The target is an aromatic ring hydroxylase.

Target sequence: MIDLDEVRERLKEVFDPEIGINVVDLGLIYVIEETEQGTVHVEMTMTTPGCPAHDTLSQSVEWAAAHATGVSMVYVDVVWDPPWTPECMSEEARAQLRI

Starting binder sequence: SRRKKIKKLLKIIKKMLKDLKKEFKRENGDDDVEIIALIDAALELLDAGDDRETLHELWRKLQELYANMSKKYRKPVSKIMKIFIKIMAQ

In silico complex, binder last:
Amino acid sequence: MIDLDEVRERLKEVFDPEIGINVVDLGLIYVIEETEQGTVHVEMTMTTPGCPAHDTLSQSVEWAAAHATGVSMVYVDVVWDPPWTPECMSEEARAQLRI
Amino acid sequence: SRRKKIKKLLKIIKKMLKDLKKEFKRENGDDDVEIIALIDAALELLDAGDDRETLHELWRKLQELYANMSKKYRKPVSKIMKIFIKIMAQ
Repeated sequence: MIDLDEVRERLKEVFDPEIGINVVDLGLIYVIEETEQGTVHVEMTMTTPGCPAHDTLSQSVEWAAAHATGVSMVYVDVVWDPPWTPECMSEEARAQLRI
Repeated sequence: SRRKKIKKLLKIIKKMLKDLKKEFKRENGDDDVEIIALIDAALELLDAGDDRETLHELWRKLQELYANMSKKYRKPVSKIMKIFIKIMAQ
């Protein structure tokens, strides 16, 4: 059985290249689940639809999740509903952006 | 004050949108009325206030603008959206 908290912690190492905040604190990760033994499914979104970096970002999420203990396969789905809003950000993300 | 910082950032976004509209019309004329209408809607929302619901509608308009403008304009629109994200974090 995969430790999904470990998966989430590894995803904090993946940063949105435009904002410079990790994908978990930005609130881009909607679902992390084990669908079969050793298989992790991640649903994520992007701050901006059609951003040229989104393929690279989803690949980074896939790579980070694949390095969690016991993971043999990762599926990352980029979804657009619900749309991301800045209210999705954690307090940690908000603190980094305060001027 | 935090409120003064937010008002300053909103003024910057307003100027950036006005400059975007001017540049877009110079390069494209009136060929894409829908883009001009999206920019005007965003400017109207900036004038309507800074309450949560108005800011949410403004964000949705900025996303719509980003998705519908040609790739040439995505960088300028992305800059506006980044400043908006900072406003929402305050």

Every structure and binding outcome here is a computed prediction, and nothing has been measured.

## Mutant 1

The starting binder is our first template. Its W59, in helix 3, packs against the target's W84, T85 and P86 and hydrogen-bonds to the W84 backbone. Its last residue, Q90, hydrogen-bonds to the target's L97 backbone. Should W59->Q + Q90->E be avoided?

Result: Yes, predicted binding drops sharply, and no reliable pose emerges. Glutamine probably cannot replace the broad tryptophan ring, though the new charge at 90 may also contribute.

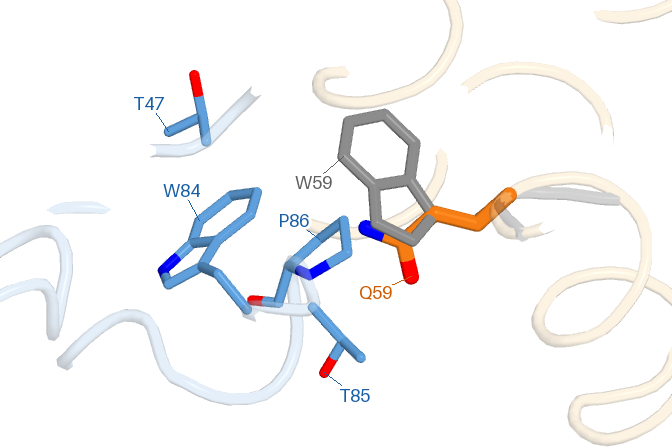
W59->Q laid onto the template's pose near target T47, W84, T85 and P86, with the old side chain gray, the new one orange and the target's residues blue. In every panel, a dashed line is a polar contact in that particular model; the text counts only contacts that most of the models share.

## Mutant 2

Besides W59, consider binder Y66 in helix 3, which rests on the target's T48 and C51, and M81 in helix 4, which rests on T48. Does W59->F + Y66->S + M81->W reduce the binder's affinity?

Result: Yes, predicted affinity decreases. W81 packs on target T47 and T48 and hydrogen-bonds to T47, but F59 and S66 find no lasting contact. The binder shifts and loses its bonds to target E87 and I99, perhaps because a smaller anchor and a bulkier 81 seat it differently.

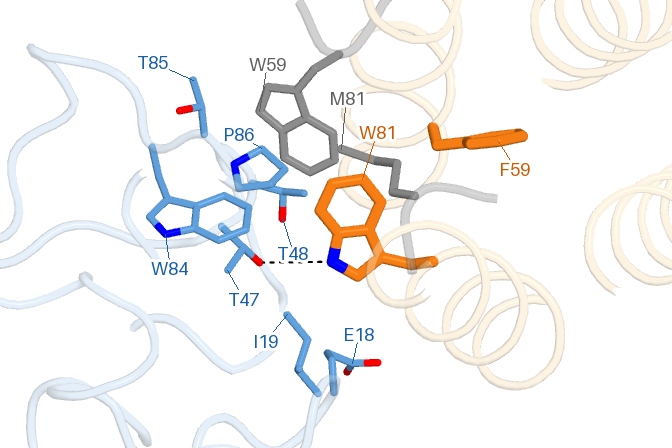
M81->W and W59->F near target E18, I19, T47, T48 and W84 to P86.

## Mutant 3

Binder L9, in helix 1, packs on the target's I99, while K86, in helix 4, only grazes L97. With both replaced, does L9->A + K86->P weaken binding?

Result: Yes, it greatly reduces predicted affinity, leaving no trustworthy pose. Proline lacks the backbone NH that a helix needs and may distort helix 4, while alanine offers I99 less surface. Either could be responsible.

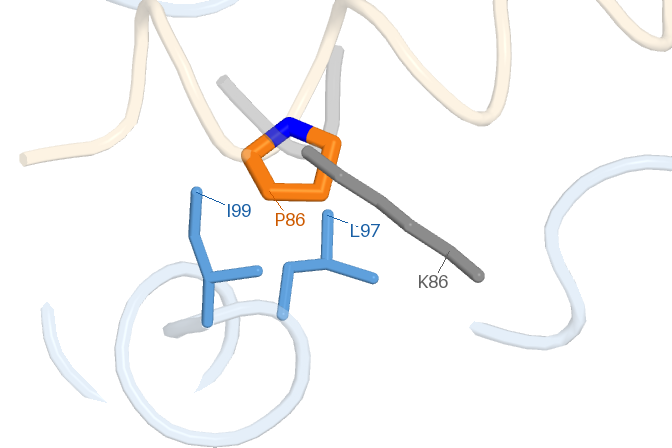
K86->P near target L97 and I99.

## Mutant 4

We return to binder W59, lying on target W84 to P86, and Q90, bonded to the target's L97 backbone. Could W59->F + Q90->L strengthen binding?

Result: No, predicted binding falls steeply, and the binder cannot be placed with confidence. Both new side chains are hydrophobic and neither can hydrogen-bond, which suggests that being greasy is not enough for at least one of these positions.

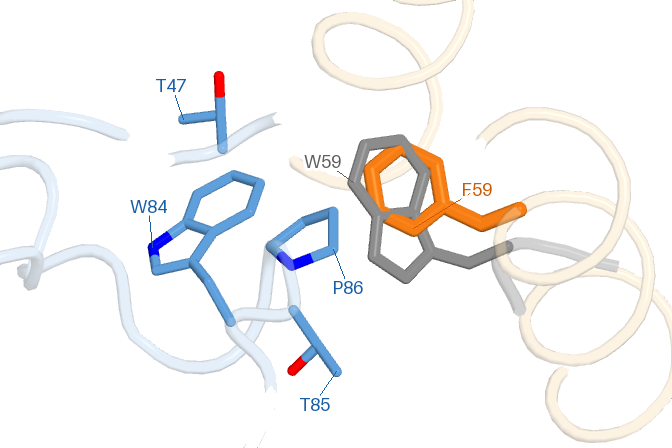
W59->F near target T47, W84, T85 and P86.

## Mutant 5

Binder I85, in helix 4, sits against the target's I19, W84 and M89, and Q90 holds the L97 backbone. Should I85->M + Q90->N be avoided?

Result: Yes, this pair is predicted to bind less well. M85 trades target M89 for L97, N90 merely brushes R98 and I99, and binder K5 loses its hydrogen bond to I99. Flexible methionine may fit this hydrophobic patch less snugly than branched isoleucine, but the mutations are not tested separately.

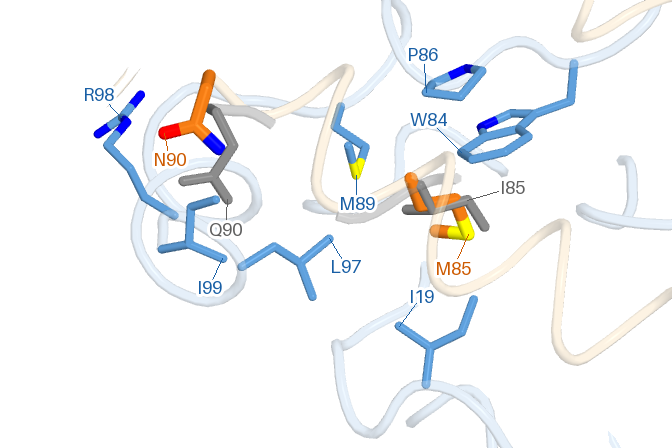
I85->M and Q90->N near target I19, W84, P86, M89 and L97 to I99.

## Mutant 6

Binder K5, in helix 1, packs on the target's I99 and hydrogen-bonds to its backbone. Q63, in helix 3, hydrogen-bonds to the target's T47 backbone. Does K5->A + Q63->E lower affinity?

Result: Yes, modelled affinity declines. A5 still touches I99, E63 only skims target W84, and both hydrogen bonds are gone. Glutamate cannot donate to a backbone carbonyl as glutamine can, which may explain part of the loss.

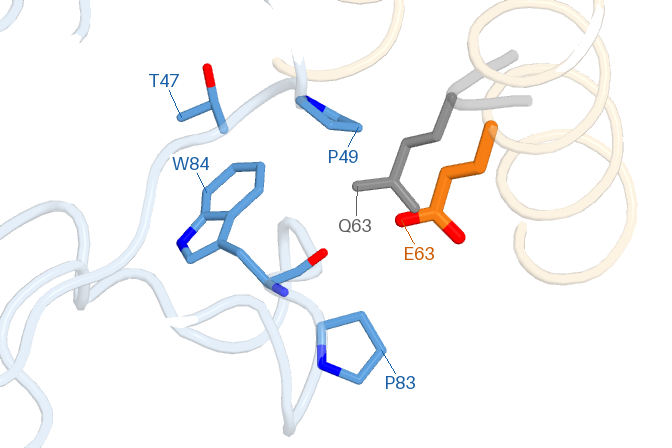
Q63->E near target T47, P49, P83 and W84.

## Mutant 7

Binder R52, in helix 3, forms a salt bridge with the target's E87. A89, in helix 4, nestles against target R94 and L97, and its backbone bonds to R98. Here, does R52->L + A89->I reduce affinity?

Result: Yes, the prediction is for weaker binding, with no dependable pose. Leucine cannot pair with a negative charge, and isoleucine may be too large for the space alanine occupies.

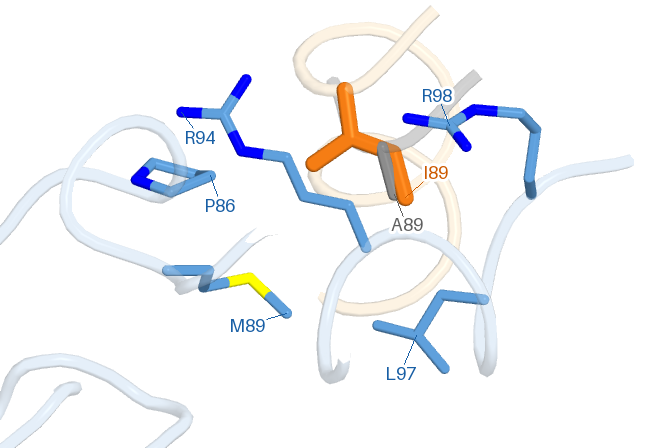
A89->I near target P86, M89, R94, L97 and R98.

## Mutant 8

Binder Y66 packs on the target's T48 and C51. In helix 4, R74 lightly touches target G50, and K82 packs and forms a salt bridge with E18. Could Y66->R + R74->N + K82->Q boost binding?

Result: No, predicted binding stays about level. R66 keeps T48 and bonds to the G50 backbone, N74 remains marginal, and Q82 still packs on E18. The salt bridge and binder S78's bond to E18 disappear, while Q90 gains one to target I99, so gains and losses may cancel.

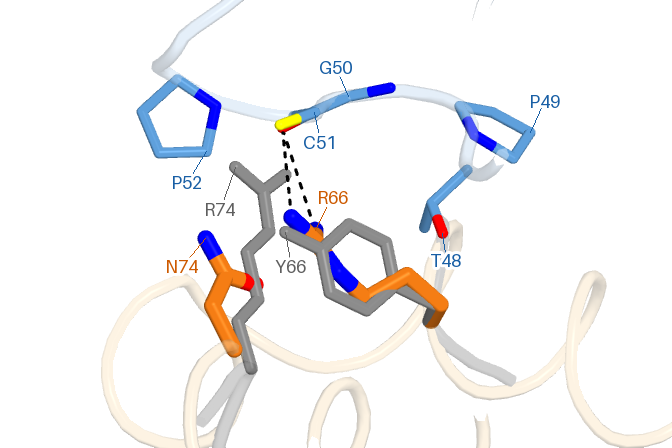
Y66->R and R74->N near target T48 to P52.

## Mutant 9

Again we take binder R52, paired with target E87, and A89, tucked against target R94 and L97. Should R52->L + A89->S be avoided?

Result: Yes, computed binding drops. S89 keeps alanine's contacts, whereas L52 hardly reaches E87. The missing salt bridge is the visible suspect, although serine's polarity and weaker preference for helices could also cost something.

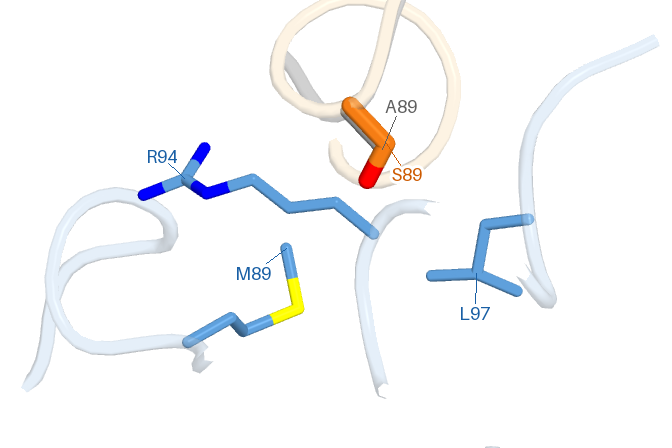
A89->S near target M89, R94 and L97.

## Mutant 10

Binder K82 pairs with the target's E18, and A89 lies against R94 and L97. Does K82->R + A89->S weaken the interaction?

Result: Yes, predicted affinity decreases, and the pose becomes uncertain, so contacts cannot tell us why. Both substitutions look conservative, yet serine at 89 now features in a second weaker mutant, which casts some suspicion on it.

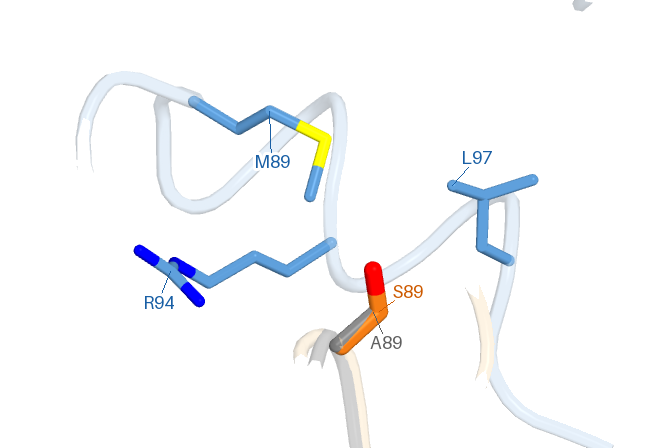
A89->S beside target M89, R94 and L97.

## Mutant 11

Binder K5 and Q90 hydrogen-bond to the target's backbone at I99 and L97, respectively, and Y66 packs on T48 and C51. Taken together, does K5->A + Y66->F + Q90->F reduce affinity?

Result: Yes, it lowers predicted affinity. A5 has no stable contact, F66 retains only T48, and F90 just grazes target R98. Removing polar side chains probably loosens the hold on the target's C-terminal tail.

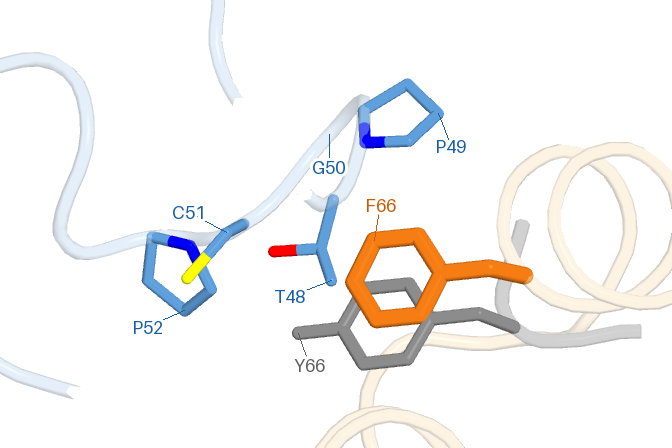
Y66->F near target T48 to P52.

## Mutant 12

Binder R74 and K86 make only glancing contact, with the target's G50 and L97 respectively. Could R74->G + K86->H improve binding?

Result: No, binding is predicted to weaken. H86 packs on L97, but G74 has no steady partner, and contacts fade elsewhere: binder K5's bond to I99, Y66's packing on C51 and S78's bond to E18. Glycine may loosen helix 4, which would explain effects at a distance.

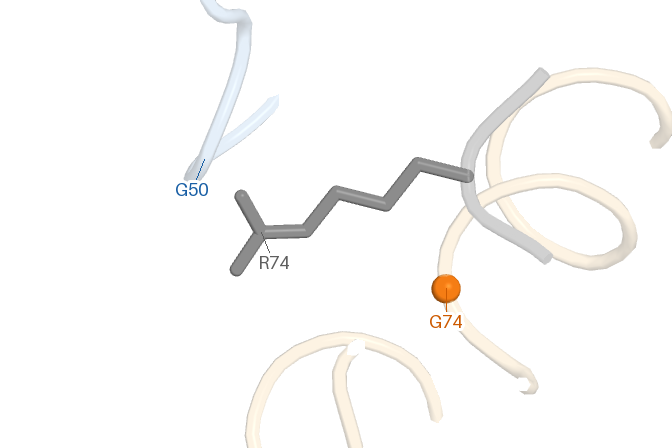
R74->G near target G50.

## Mutant 13

Binder R2, in helix 1, has no regular contact with the target. S78, in helix 4, hydrogen-bonds to the target's E18. Should R2->L + S78->R be avoided?

Result: No, predicted binding improves, and this mutant becomes the template. L2 packs on target I99, and R78 packs against E18 and forms a salt bridge with it. Binder K86 and Q90 also gain contact with I99, though K5's hydrogen bond and some packing by Y66 and K82 are lost. Matching hydrophobic with hydrophobic, and positive with negative, gives either mutation a plausible share.

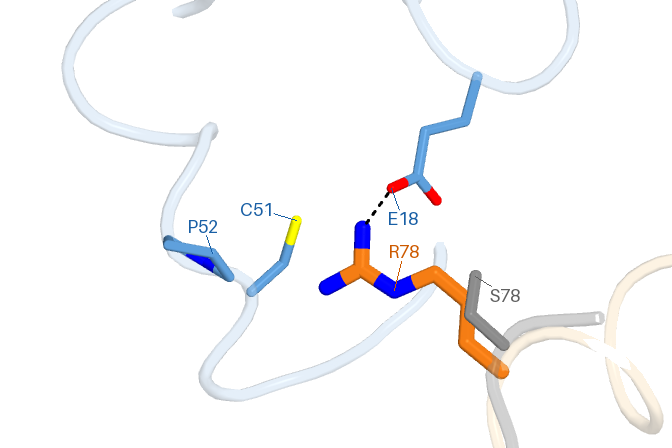
S78->R near target E18, C51 and P52.

## Mutant 14

In the new template, H56 in helix 3 packs on and hydrogen-bonds to the target's E87, and Y66 packs on T48. Q90 bonds to the backbone of target L97 and I99 and packs on R98 and I99. Does H56->L + Y66->A + Q90->N reduce affinity?

Result: No, predicted affinity increases, and all three mutations enter the template. L56 packs on target T85 and E87, binder A66 and A67 settle on P49, and N90 preserves glutamine's contacts. A smaller 66 may let helix 3 approach this loop more closely. Q90->N also appeared in the weaker mutant 5, so its effect may depend on its companions.

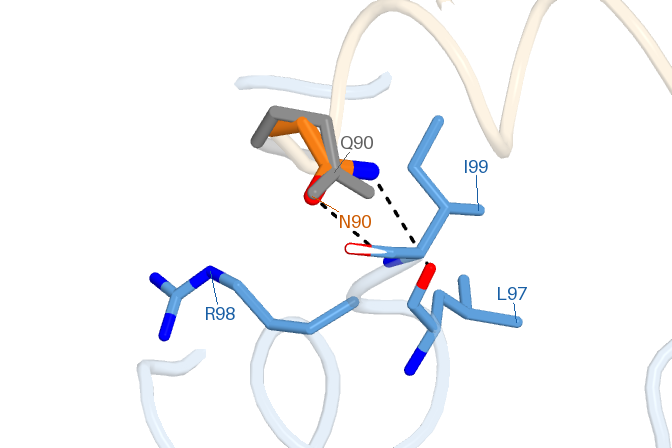
Q90->N near target L97, R98 and I99.

## Mutant 15

Binder A66 and A67 now rest on the target's P49, and R74 packs on G50. In this setting, does A66->E + A67->M + R74->Q weaken binding?

Result: No, it leaves predicted affinity about as it is, and the template stays. E66 bonds to the backbone of target G50 and C51, M67 keeps P49, and Q74 scarcely touches G50. Binder R78 swaps its E18 salt bridge for a bond to G50, perhaps offsetting any gain.

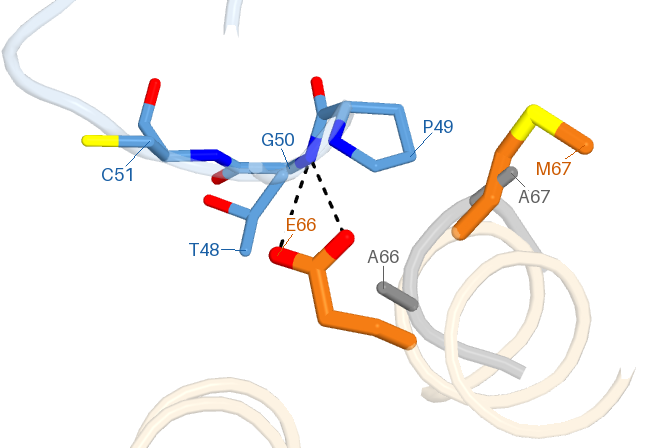
A66->E and A67->M near target T48 to C51.

## Mutant 16

Binder R60, in helix 3, makes no persistent contact, and K86 only brushes the target's L97. Could R60->F + K86->I strengthen binding?

Result: Yes, predicted binding rises, and both mutations join the template. F60 packs on target P83 and T85, while I86 barely meets L97 and I99. Binder Q63 picks up the T47 backbone bond and packs on P49, as A66 eases away. Aromatic rings stack well on proline, so F60 is the likelier contributor, though it is not tested alone.

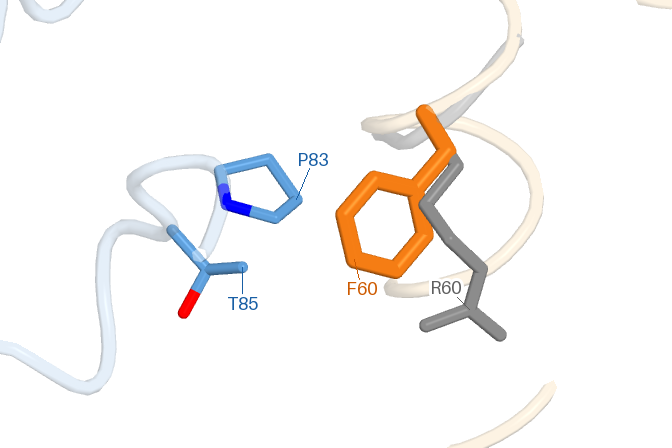
R60->F near target P83 and T85.

## Mutant 17

In helix 4, binder I85 packs on the target's W84 and M89. M88 packs on target P86, and its backbone bonds to R94. Should I85->F + M88->T be avoided?

Result: Yes, predicted binding drops sharply. F85 touches target I19, T47 and W84 but leaves M89, T88 keeps methionine's partners, and binder R78 lifts off T48 and C51. The contacts do not fully explain so large a fall. The ring may be too bulky, or threonine may support the helix poorly.

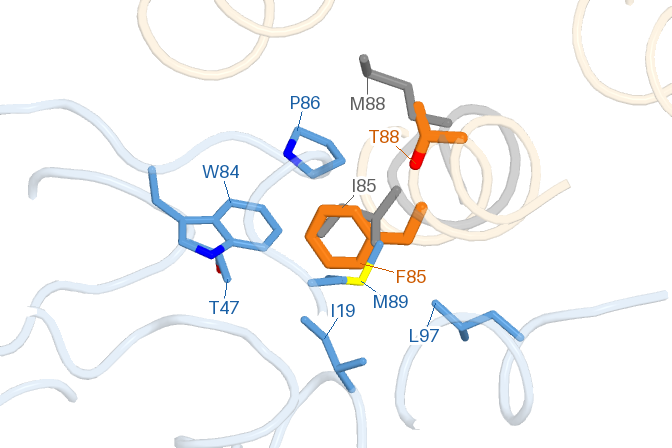
I85->F and M88->T near target I19, T47, W84, P86, M89 and L97.

## Mutant 18

Binder R52 and R78 form salt bridges with the target's E87 and E18, respectively, and R78 also packs on T48 and C51. Does R52->Y + R78->F lower affinity?

Result: Yes, computed affinity decreases. Y52 packs on and hydrogen-bonds to E87, and F78 keeps T48 and C51, but both salt bridges are gone. Neutral rings apparently serve these acidic residues less well than positive charges.

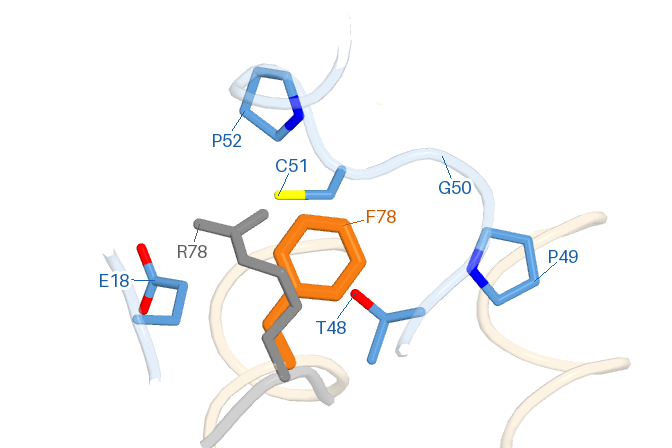
R78->F near target E18 and T48 to P52.

## Mutant 19

Binder K15, in helix 1, and I83, in helix 4, have no steady target contact, while A66 grazes the target's T48 and P49. So does K15->R + A66->H + I83->V reduce affinity?

Result: No, predicted affinity is essentially unchanged, and the template stays. R15 and V83 remain out of contact. H66 packs on target T48 and G50 and bonds to the P49 backbone, but binder A67 and R78 lose packing on the same loop, suggesting an even trade.

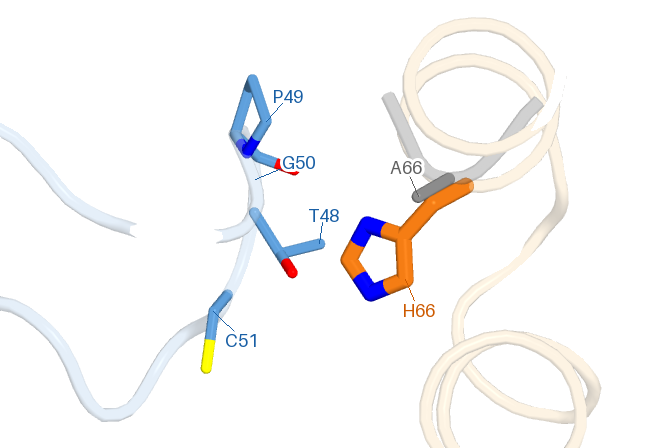
A66->H near target T48 to C51.

## What the predictions favor

The best design is mutant 16, which carries R2->L + H56->L + R60->F + Y66->A + S78->R + K86->I + Q90->N. It is predicted to bind far better than the starting binder, with a confidently modelled interface.

Final binder sequence: SLRKKIKKLLKIIKKMLKDLKKEFKRENGDDDVEIIALIDAALELLDAGDDRETLLELWFKLQELAANMSKKYRKPVRKIMKIFIIIMAN

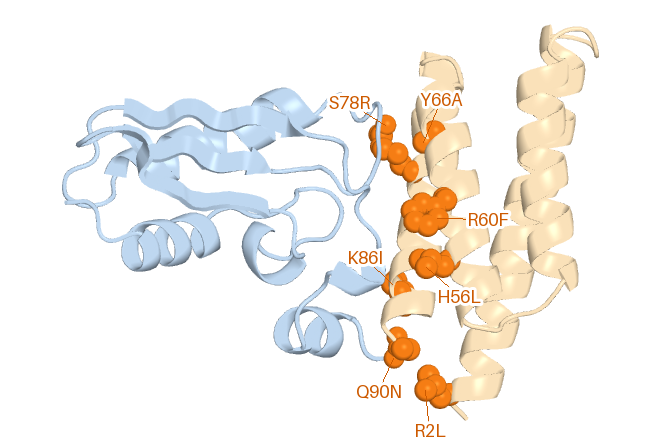
The whole final complex, with the target pale blue, the binder pale orange and the side chains that differ from the start as orange spheres.

Because the mutations come in groups, each preference is an inference. The predictions favor covering the target's P83 to P86 with tryptophan at binder position 59, flanked by leucine at 56 and phenylalanine at 60. In helix 4, they favor keeping M81 on target T48, I85 on W84 and M89, M88 on P86, and a small A89 against L97.

The target's E87 and E18 appear to want positive partners, supplied by binder R52 and R78. Its exposed backbone suits hydrogen-bonding side chains, with binder Q63 at T47 and W84, and N90 at L97 and I99. Binder L2 and K5 add packing on I99. Position 66 is more forgiving: alanine suffices, and extra contacts there bring no clear predicted gain.

The predictions argue against shrinking binder W59, replacing I85 or A89, removing the charge at 52, putting an acid at 63 or a hydrophobic residue at 90, and placing proline or glycine in helix 4.